Mutational analysis of a nanobody designed against an Olsenella barstar-domain protein

The target was a barstar (barnase inhibitor) domain-containing protein from an unclassified Olsenella, possibly one domain of a longer chain. Its site comprised mainly the C-terminal strand and a neighbouring helix.

Target sequence: MKKVELRESALGGPEELHALLARELGFPTYYGGNLSALADCLEELAAPTRITLEQDGSRRGDGSWFDRARAVIERSGIQNPTLEVVIHA

Starting nanobody (VHH, 124 residues): QVQLQESGGGLVQAGGSLRLSCAASEHSPSILLHGWFRQAPGKEREFVAAISRNGRIKYYADSVKGRFTISRDNAKRTQYLQMSSLKPEDTAVYYCAAAESINNWDSPESYRYWGQGTQVTVSS

Predicted starting complex, target first:
Amino acid sequence: MKKVELRESALGGPEELHALLARELGFPTYYGGNLSALADCLEELAAPTRITLEQDGSRRGDGSWFDRARAVIERSGIQNPTLEVVIHA
Amino acid sequence: QVQLQESGGGLVQAGGSLRLSCAASEHSPSILLHGWFRQAPGKEREFVAAISRNGRIKYYADSVKGRFTISRDNAKRTQYLQMSSLKPEDTAVYYCAAAESINNWDSPESYRYWGQGTQVTVSS
Repeated sequence: MKKVELRESALGGPEELHALLARELGFPTYYGGNLSALADCLEELAAPTRITLEQDGSRRGDGSWFDRARAVIERSGIQNPTLEVVIHA
Repeated sequence: QVQLQESGGGLVQAGGSLRLSCAASEHSPSILLHGWFRQAPGKEREFVAAISRNGRIKYYADSVKGRFTISRDNAKRTQYLQMSSLKPEDTAVYYCAAAESINNWDSPESYRYWGQGTQVTVSS
């Protein structure tokens, strides 16, 4: 089981979130670092994976960069049975 | 119509554990989210935890992080809330609920079906 924790307050922005996920989950070197690319890569995960999200700076639904990434990760958890998503709010 | 029934509440000393169960009377393909809320006297109903129908997405209130675990057995139409390291402030009536969307998972208004509640009392 791969485990990745994303805490909003510990990330400087979307670029850092994408870099962390790409490194920890082994995304391709051509990874584009955007939400569409994130969704594609998460859908292709074949090994059991847990992503834990701590949304401790923005409110859900406010359209912040972290909020938008969270929504994509949630959607991927519905689509890919190897991905578990845990959200602390 | 879907009816929800909680069980497993009771009196426990601080630091103890309880497991709550919530059974549904029938399947409903429109239900996508199963949740737990609690309400202490004089307070508003508060989100505790939720789990998606496929079990792959779990939501927790920050106040229960690391202490409570939600799970679900779809074959039994039953969700569970394992509570550990209980504190007196966890004392409340606990309600299970079900929603037709994962949107606004922490809002009671988004849940269509509700149980009658089970009392949890944590003594110091």

All structures and binding changes were computed rather than measured, reflecting the interface predicted for each variant. Residues were numbered sequentially along each chain, without an antibody numbering scheme.

In the starting model, binder Arg56, Lys58, Tyr60 and Asp62, spanning CDR2 and the adjoining framework, formed backbone hydrogen bonds with target Val85, Ile87 and Ala89, as paired strands do. CDR3 lay against target Arg60. Each variant was made from, and compared with, the best design so far, termed the working design.

(1) Tyr59Ser + Asp106Thr altered two binder loops. Tyr59 in CDR2 had hydrogen-bonded to target Glu74 and rested against Glu74 and Ile87, while Asp106 in CDR3 had formed a salt bridge with target Arg60. Introducing the pair sharply lowered predicted affinity, and it was discarded. The nanobody could no longer be placed reliably. Loss of the aromatic ring was a plausible cause, although the mutations were not separated.

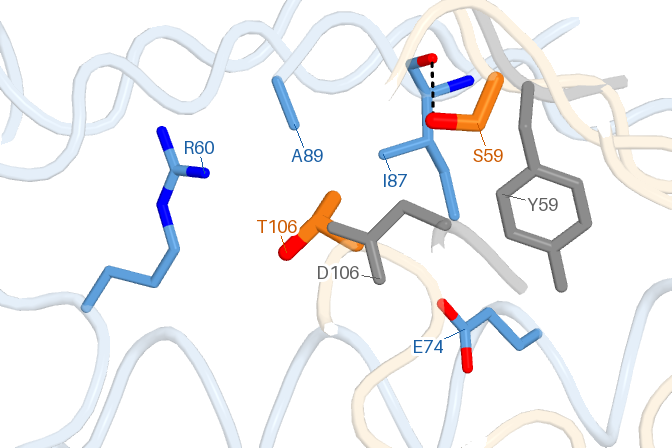
Tyr59Ser + Asp106Thr, with old side chains in gray, new ones in orange, and target Arg60, Glu74, Ile87 and Ala89 in blue. In every panel, a dashed line is a polar contact in that particular model; the text follows the consensus of the predictions, so the two can differ.

(2) Ile57Phe enlarged a CDR2 side chain nestled among target Glu74, Gly77, Ile78 and Val85. Predicted binding after this mutation was greatly reduced, and isoleucine was retained. No dependable binding mode emerged, suggesting that the space between the target's helix and strand could not accommodate a rigid ring.

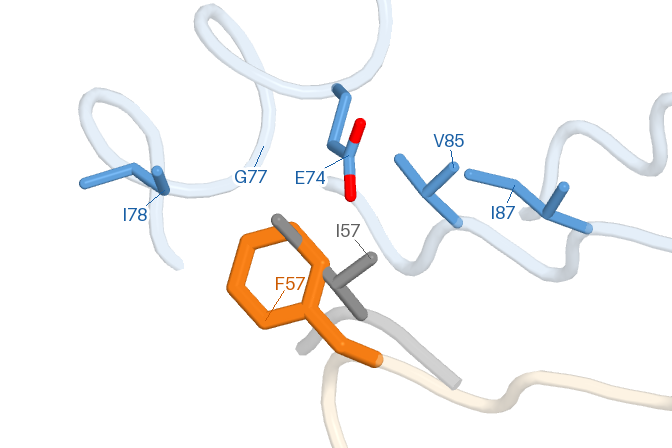
Ile57Phe with target Glu74, Gly77, Ile78, Val85 and Ile87.

(3) Asn104Trp + Trp105Ser shifted a tryptophan one position along CDR3. Asn104 had hydrogen-bonded to target Arg60, and Trp105 had contacted target Arg60, Arg70 and Ile87. Against the working design, the pair lost on predicted binding and was dropped. Trp104 found no stable partner, and Ser105 only grazed target Arg70, so the relocated ring apparently failed to replace the contacts given up.

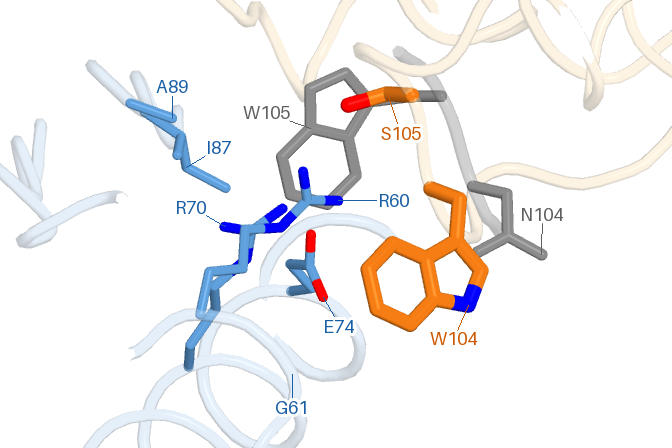
Asn104Trp + Trp105Ser with target Arg60, Arg70, Glu74 and Ile87.

(4) Asp106Asn neutralized the CDR3 residue that had paired with target Arg60. For this variant, predicted affinity improved, and it became the working design. Asn106 made no persistent target contact, and binder Trp105 also parted from Arg60. These losses did not explain the gain, but they indicated that the salt bridge was dispensable.

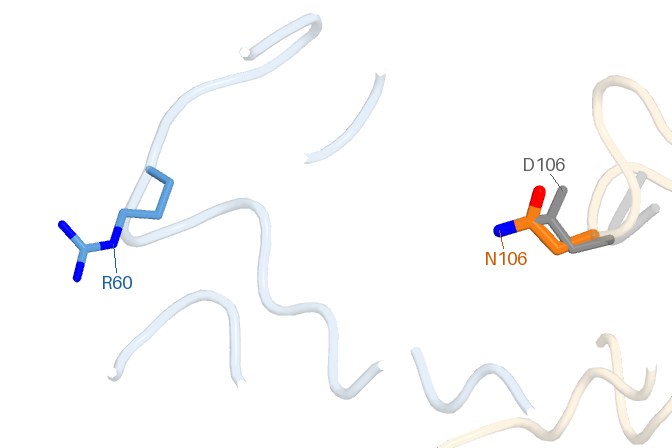
Asp106Asn with target Arg60.

(5) Ala99Lys placed a long, positively charged side chain at a CDR3 position with no stable target contact. The mutation appeared inconsequential for modelled binding and was not kept. Lys99 likewise engaged nothing on the target, probably because it lay too far from the interface.

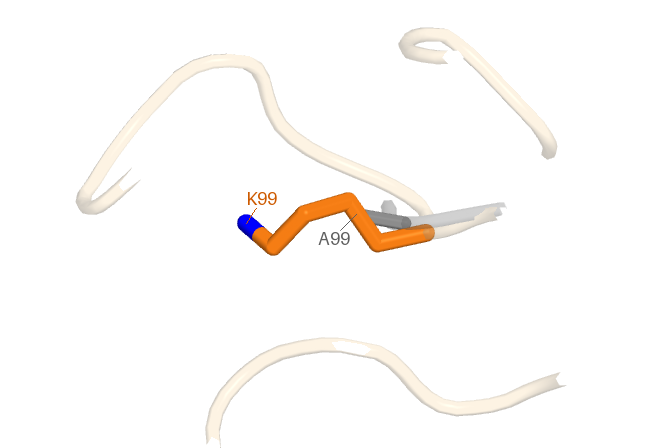
Ala99Lys, with no target residue near enough to be drawn.

(6) Arg56Lys + Lys58Thr changed two basic CDR2 residues. Arg56 had leaned on target Pro81 and hydrogen-bonded to its backbone, and Lys58 had formed a salt bridge with target Glu84. Introducing both lowered predicted affinity, and the variant was set aside. Lys56 reproduced the arginine's contacts, and both positions kept their backbone bonds to the target strand, but Thr58 lacked the salt bridge. That loss was the likelier cause, though it was not tested alone.

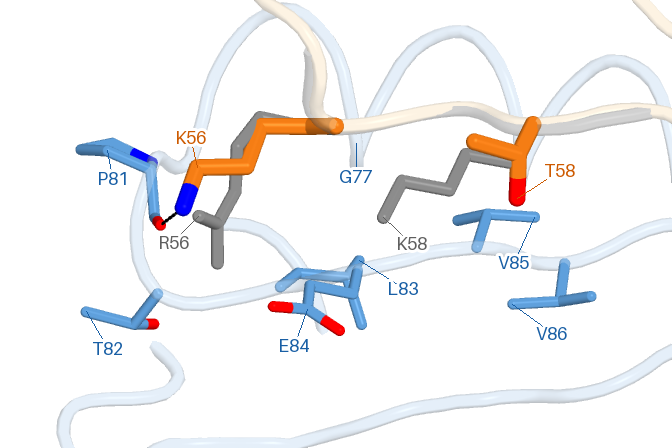
Arg56Lys + Lys58Thr with target Pro81, Glu84 and Val85.

(7) Arg56Glu + Ile57Met reversed the binder's charge beside target Pro81 and replaced the branched side chain touching target Glu74, Ile78 and Val85. Computed binding after these mutations was much weaker, and neither was kept. The model gave no reliable arrangement of the complex. Glutamate cannot donate a side-chain hydrogen bond to a backbone carbonyl, and methionine is longer than isoleucine, so either could have been responsible.

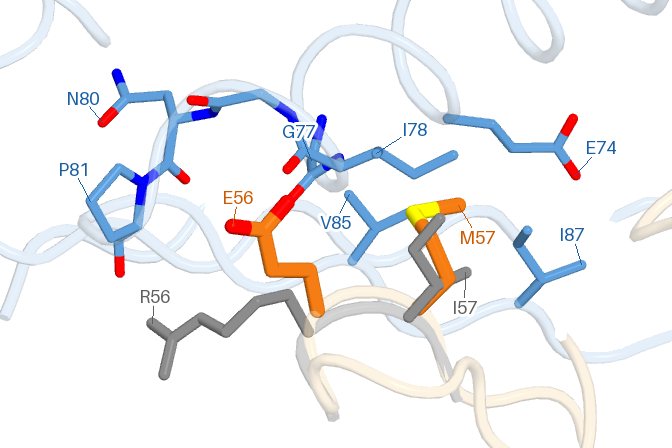
Arg56Glu + Ile57Met overlaid on the earlier design's pose, with target Glu74, Ile78, Pro81 and Val85.

(8) Asn54Ser shortened a CDR2 residue that had hydrogen-bonded to the backbone of target Ile78. Against the working design, it roughly tied on predicted binding and was not adopted. Ser54 had no lasting target contact, while binder Arg56 exchanged its hydrogen bond to target Pro81 for bonds to the backbone of Gly77 and Ile78. This rearrangement may have offset the loss.

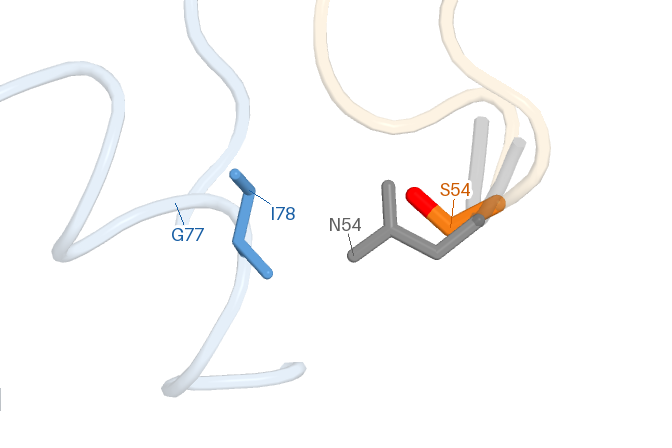
Asn54Ser with target Gly77 and Ile78.

(9) Ile57Trp put the largest aromatic side chain where the binder's isoleucine had met target Glu74, Ile78 and Val85. For this variant, predicted affinity declined steeply, and the working design stood. As with phenylalanine, the complex could not be modelled with confidence. Bulk here probably kept CDR2 from approaching closely enough to pair with the target strand.

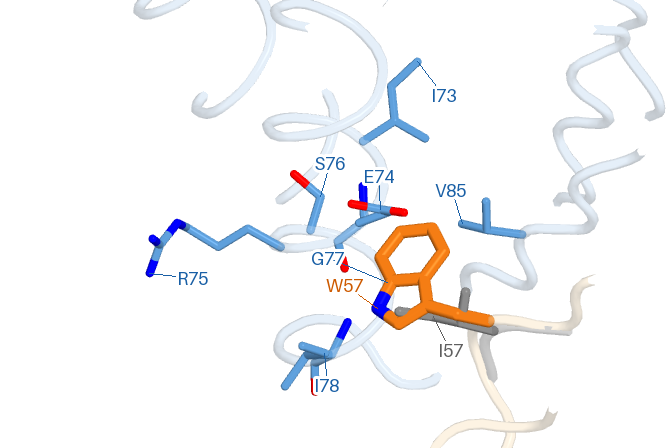
Ile57Trp overlaid on the earlier design's pose, with target Glu74, Gly77, Ile78 and Val85.

(10) Ile102Thr introduced a smaller, more polar residue where CDR3 had rested against target Glu74. The mutation appeared detrimental to predicted binding and was rejected. Thr102 held no stable contact with the target, suggesting that isoleucine had supplied useful nonpolar surface against the helix.

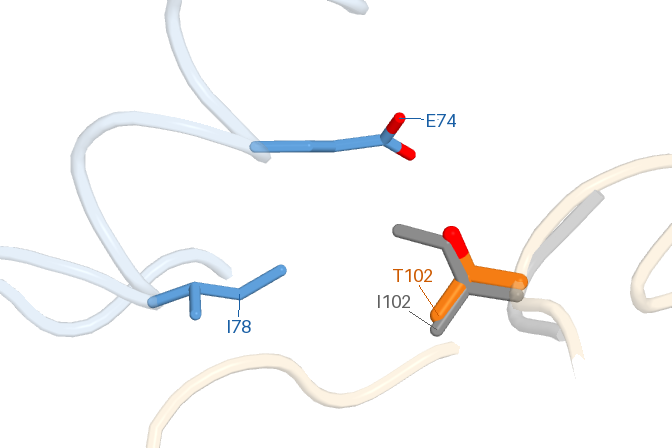
Ile102Thr with target Glu74 and Ile78.

(11) Asn54Gln + Ile57Met lengthened two CDR2 side chains. Asn54 had bonded to the backbone of target Ile78, and Ile57 had touched target Glu74, Ile78 and Val85. Introducing the pair greatly lowered predicted affinity, and it was discarded. Met57 kept the same neighbours, but Gln54 disengaged, binder Arg56 lost its hydrogen bond to target Pro81, and binder Ile102 left target Glu74. The longer side chains may have displaced the surrounding loops, although their separate effects were unresolved.

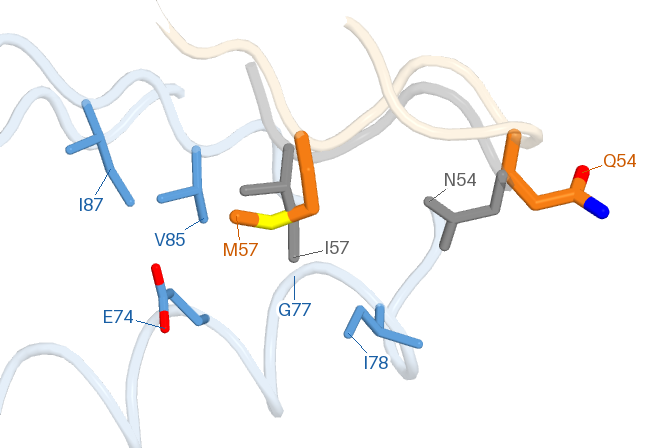
Asn54Gln + Ile57Met with target Glu74, Gly77, Ile78 and Val85.

(12) Tyr59Glu substituted an acid for the CDR2 ring that had covered target Ile87 and hydrogen-bonded to target Glu74. Predicted binding after the mutation was severely reduced, and tyrosine stayed. No trustworthy placement was obtained. Glutamate presumably both removed the aromatic packing and brought a repelling charge close to Glu74.

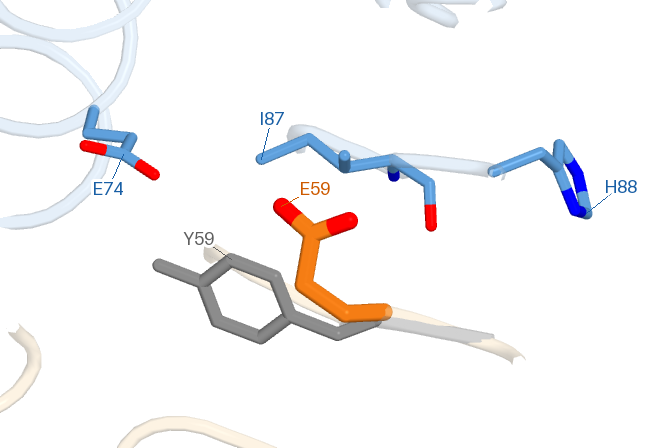
Tyr59Glu overlaid on the earlier design's pose, with target Glu74, Ile87 and His88.

(13) Asn54Ser + Tyr59His altered the binder residues that had hydrogen-bonded to target Ile78 and Glu74, respectively. Against the working design, the pair lost heavily on predicted binding and was dropped. The nanobody's position became uncertain. Because Asn54Ser alone had been neutral, histidine was the probable cause, its smaller, more polar ring perhaps unable to span target Glu74 and Ile87.

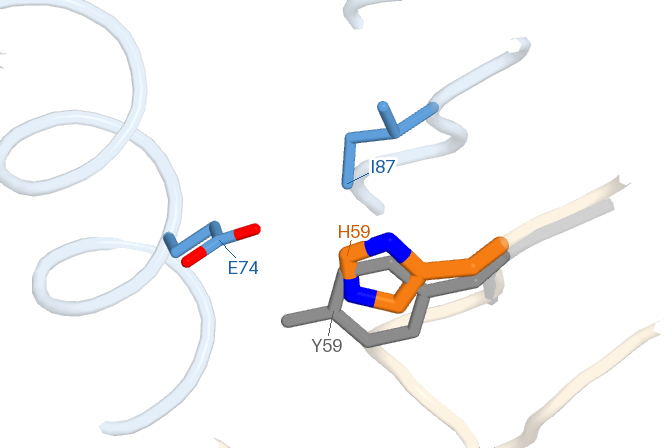
Tyr59His with target Glu74 and Ile87.

(14) Tyr59Trp enlarged the binder's ring against target Glu74 and Ile87. For this variant, predicted affinity held about steady, and tyrosine was retained. Trp59 preserved both the packing and the hydrogen bond to Glu74, consistent with a need for a large aromatic donor. Elsewhere, binder Ile57 reached target Gly77 and binder Trp105 hydrogen-bonded to Glu74, while binder Lys58 lost its salt bridge to target Glu84. These changes may have balanced out.

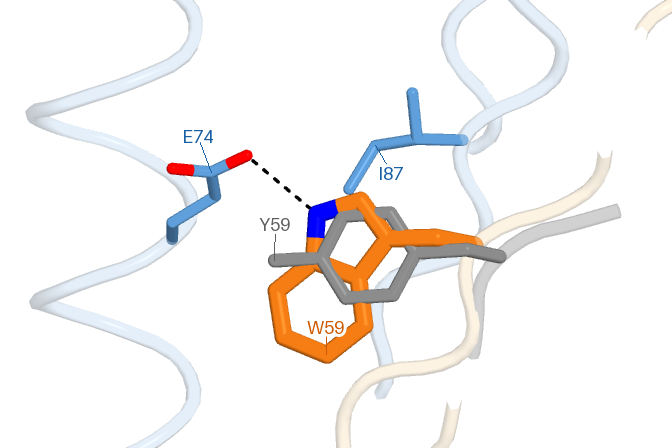
Tyr59Trp with target Glu74 and Ile87.

(15) Arg56Lys + Trp105Phe made conservative changes in CDR2 and CDR3. Arg56 had engaged target Pro81 and Val85, and Trp105 by then lay against target Ala89. The pair appeared beneficial to predicted binding and joined Asp106Asn in the working design. Lys56 kept the arginine's contacts, and Phe105 lightly brushed target Arg70, Ile87 and Ala89. The smaller side chains may have fitted more easily, but the contacts offered no clear explanation, and neither mutation could be credited alone.

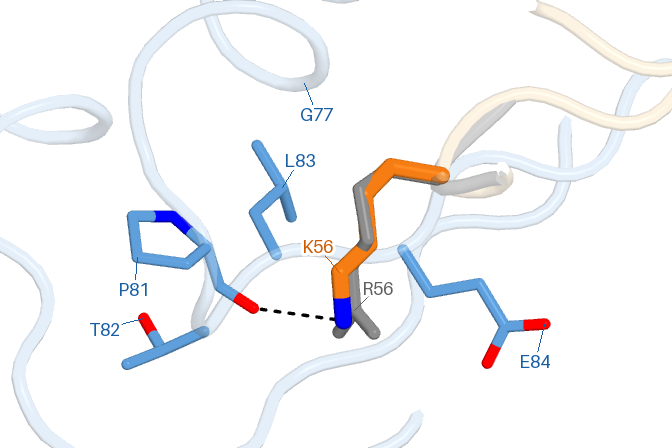
Arg56Lys with target Gly77, Pro81, Leu83 and Glu84.

(16) Lys56Tyr replaced the CDR2 amine that had hydrogen-bonded to the backbone of target Pro81. Introducing it markedly lowered predicted affinity, and lysine was kept. Tyr56 still touched Pro81 and paired with target Val85 through its backbone, but the bond to Pro81 disappeared, as did one from binder Asn54 to target Gly77. A flexible, positive side chain probably suited the backbone carbonyls near the helix end far better than a neutral ring.

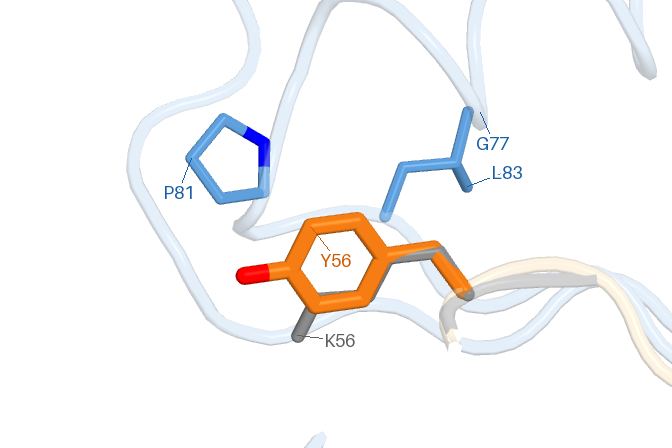
Lys56Tyr with target Gly77, Pro81 and Leu83.

(17) Ile57Val removed one carbon from the CDR2 side chain contacting target Glu74, Ile78 and Val85. Predicted binding after this mutation was improved, and it entered the working design. Val57 lay against target Glu74, Gly77 and Val85. The shorter branched residue may have let the loop settle closer to the helix at Gly77, in keeping with the poor results for variants carrying larger or longer residues here.

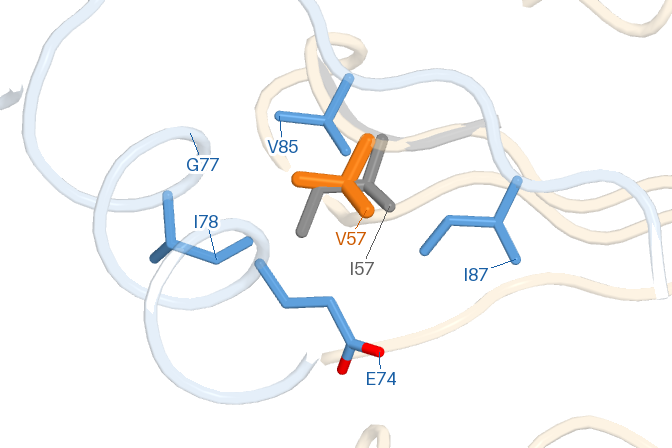
Ile57Val with target Glu74, Gly77, Ile78, Val85 and Ile87.

The best design overall carried Arg56Lys + Ile57Val + Trp105Phe + Asp106Asn. Its interface was modelled with confidence, and its predicted binding was far better than that of the starting nanobody.

Final sequence: QVQLQESGGGLVQAGGSLRLSCAASEHSPSILLHGWFRQAPGKEREFVAAISRNGKVKYYADSVKGRFTISRDNAKRTQYLQMSSLKPEDTAVYYCAAAESINNFNSPESYRYWGQGTQVTVSS

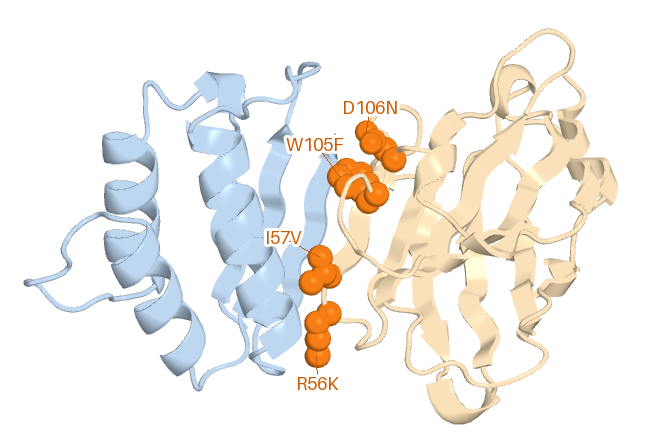
The whole final complex, with the target in pale blue, the binder in pale orange, and side chains differing from the start as orange spheres.

Taken together, the predictions favored a binder whose residues 56 to 62 paired, backbone to backbone, with target Val85, Ile87 and Ala89. They favored a flexible, positive hydrogen-bond donor at binder position 56, a small branched hydrophobic residue at 57, and tyrosine or tryptophan at 59. Lysine at 58, opposite target Glu84, had weaker support, and Asn54 could give way to serine. In the binder framework, Tyr60 contacted target Val86 and His88, and Lys65 formed a salt bridge with target Glu54, but neither was varied.

In CDR3, the predictions preferred isoleucine to threonine at 102 and asparagine to aspartate at 106, accepted phenylalanine at 105, and did not require contact with target Arg60. They argued most directly against aromatic bulk at binder position 57, tyrosine at 56 and glutamate at 59. Glutamate at 56, methionine at 57, and serine or histidine at 59 also looked unfavorable, although each was seen only alongside another mutation.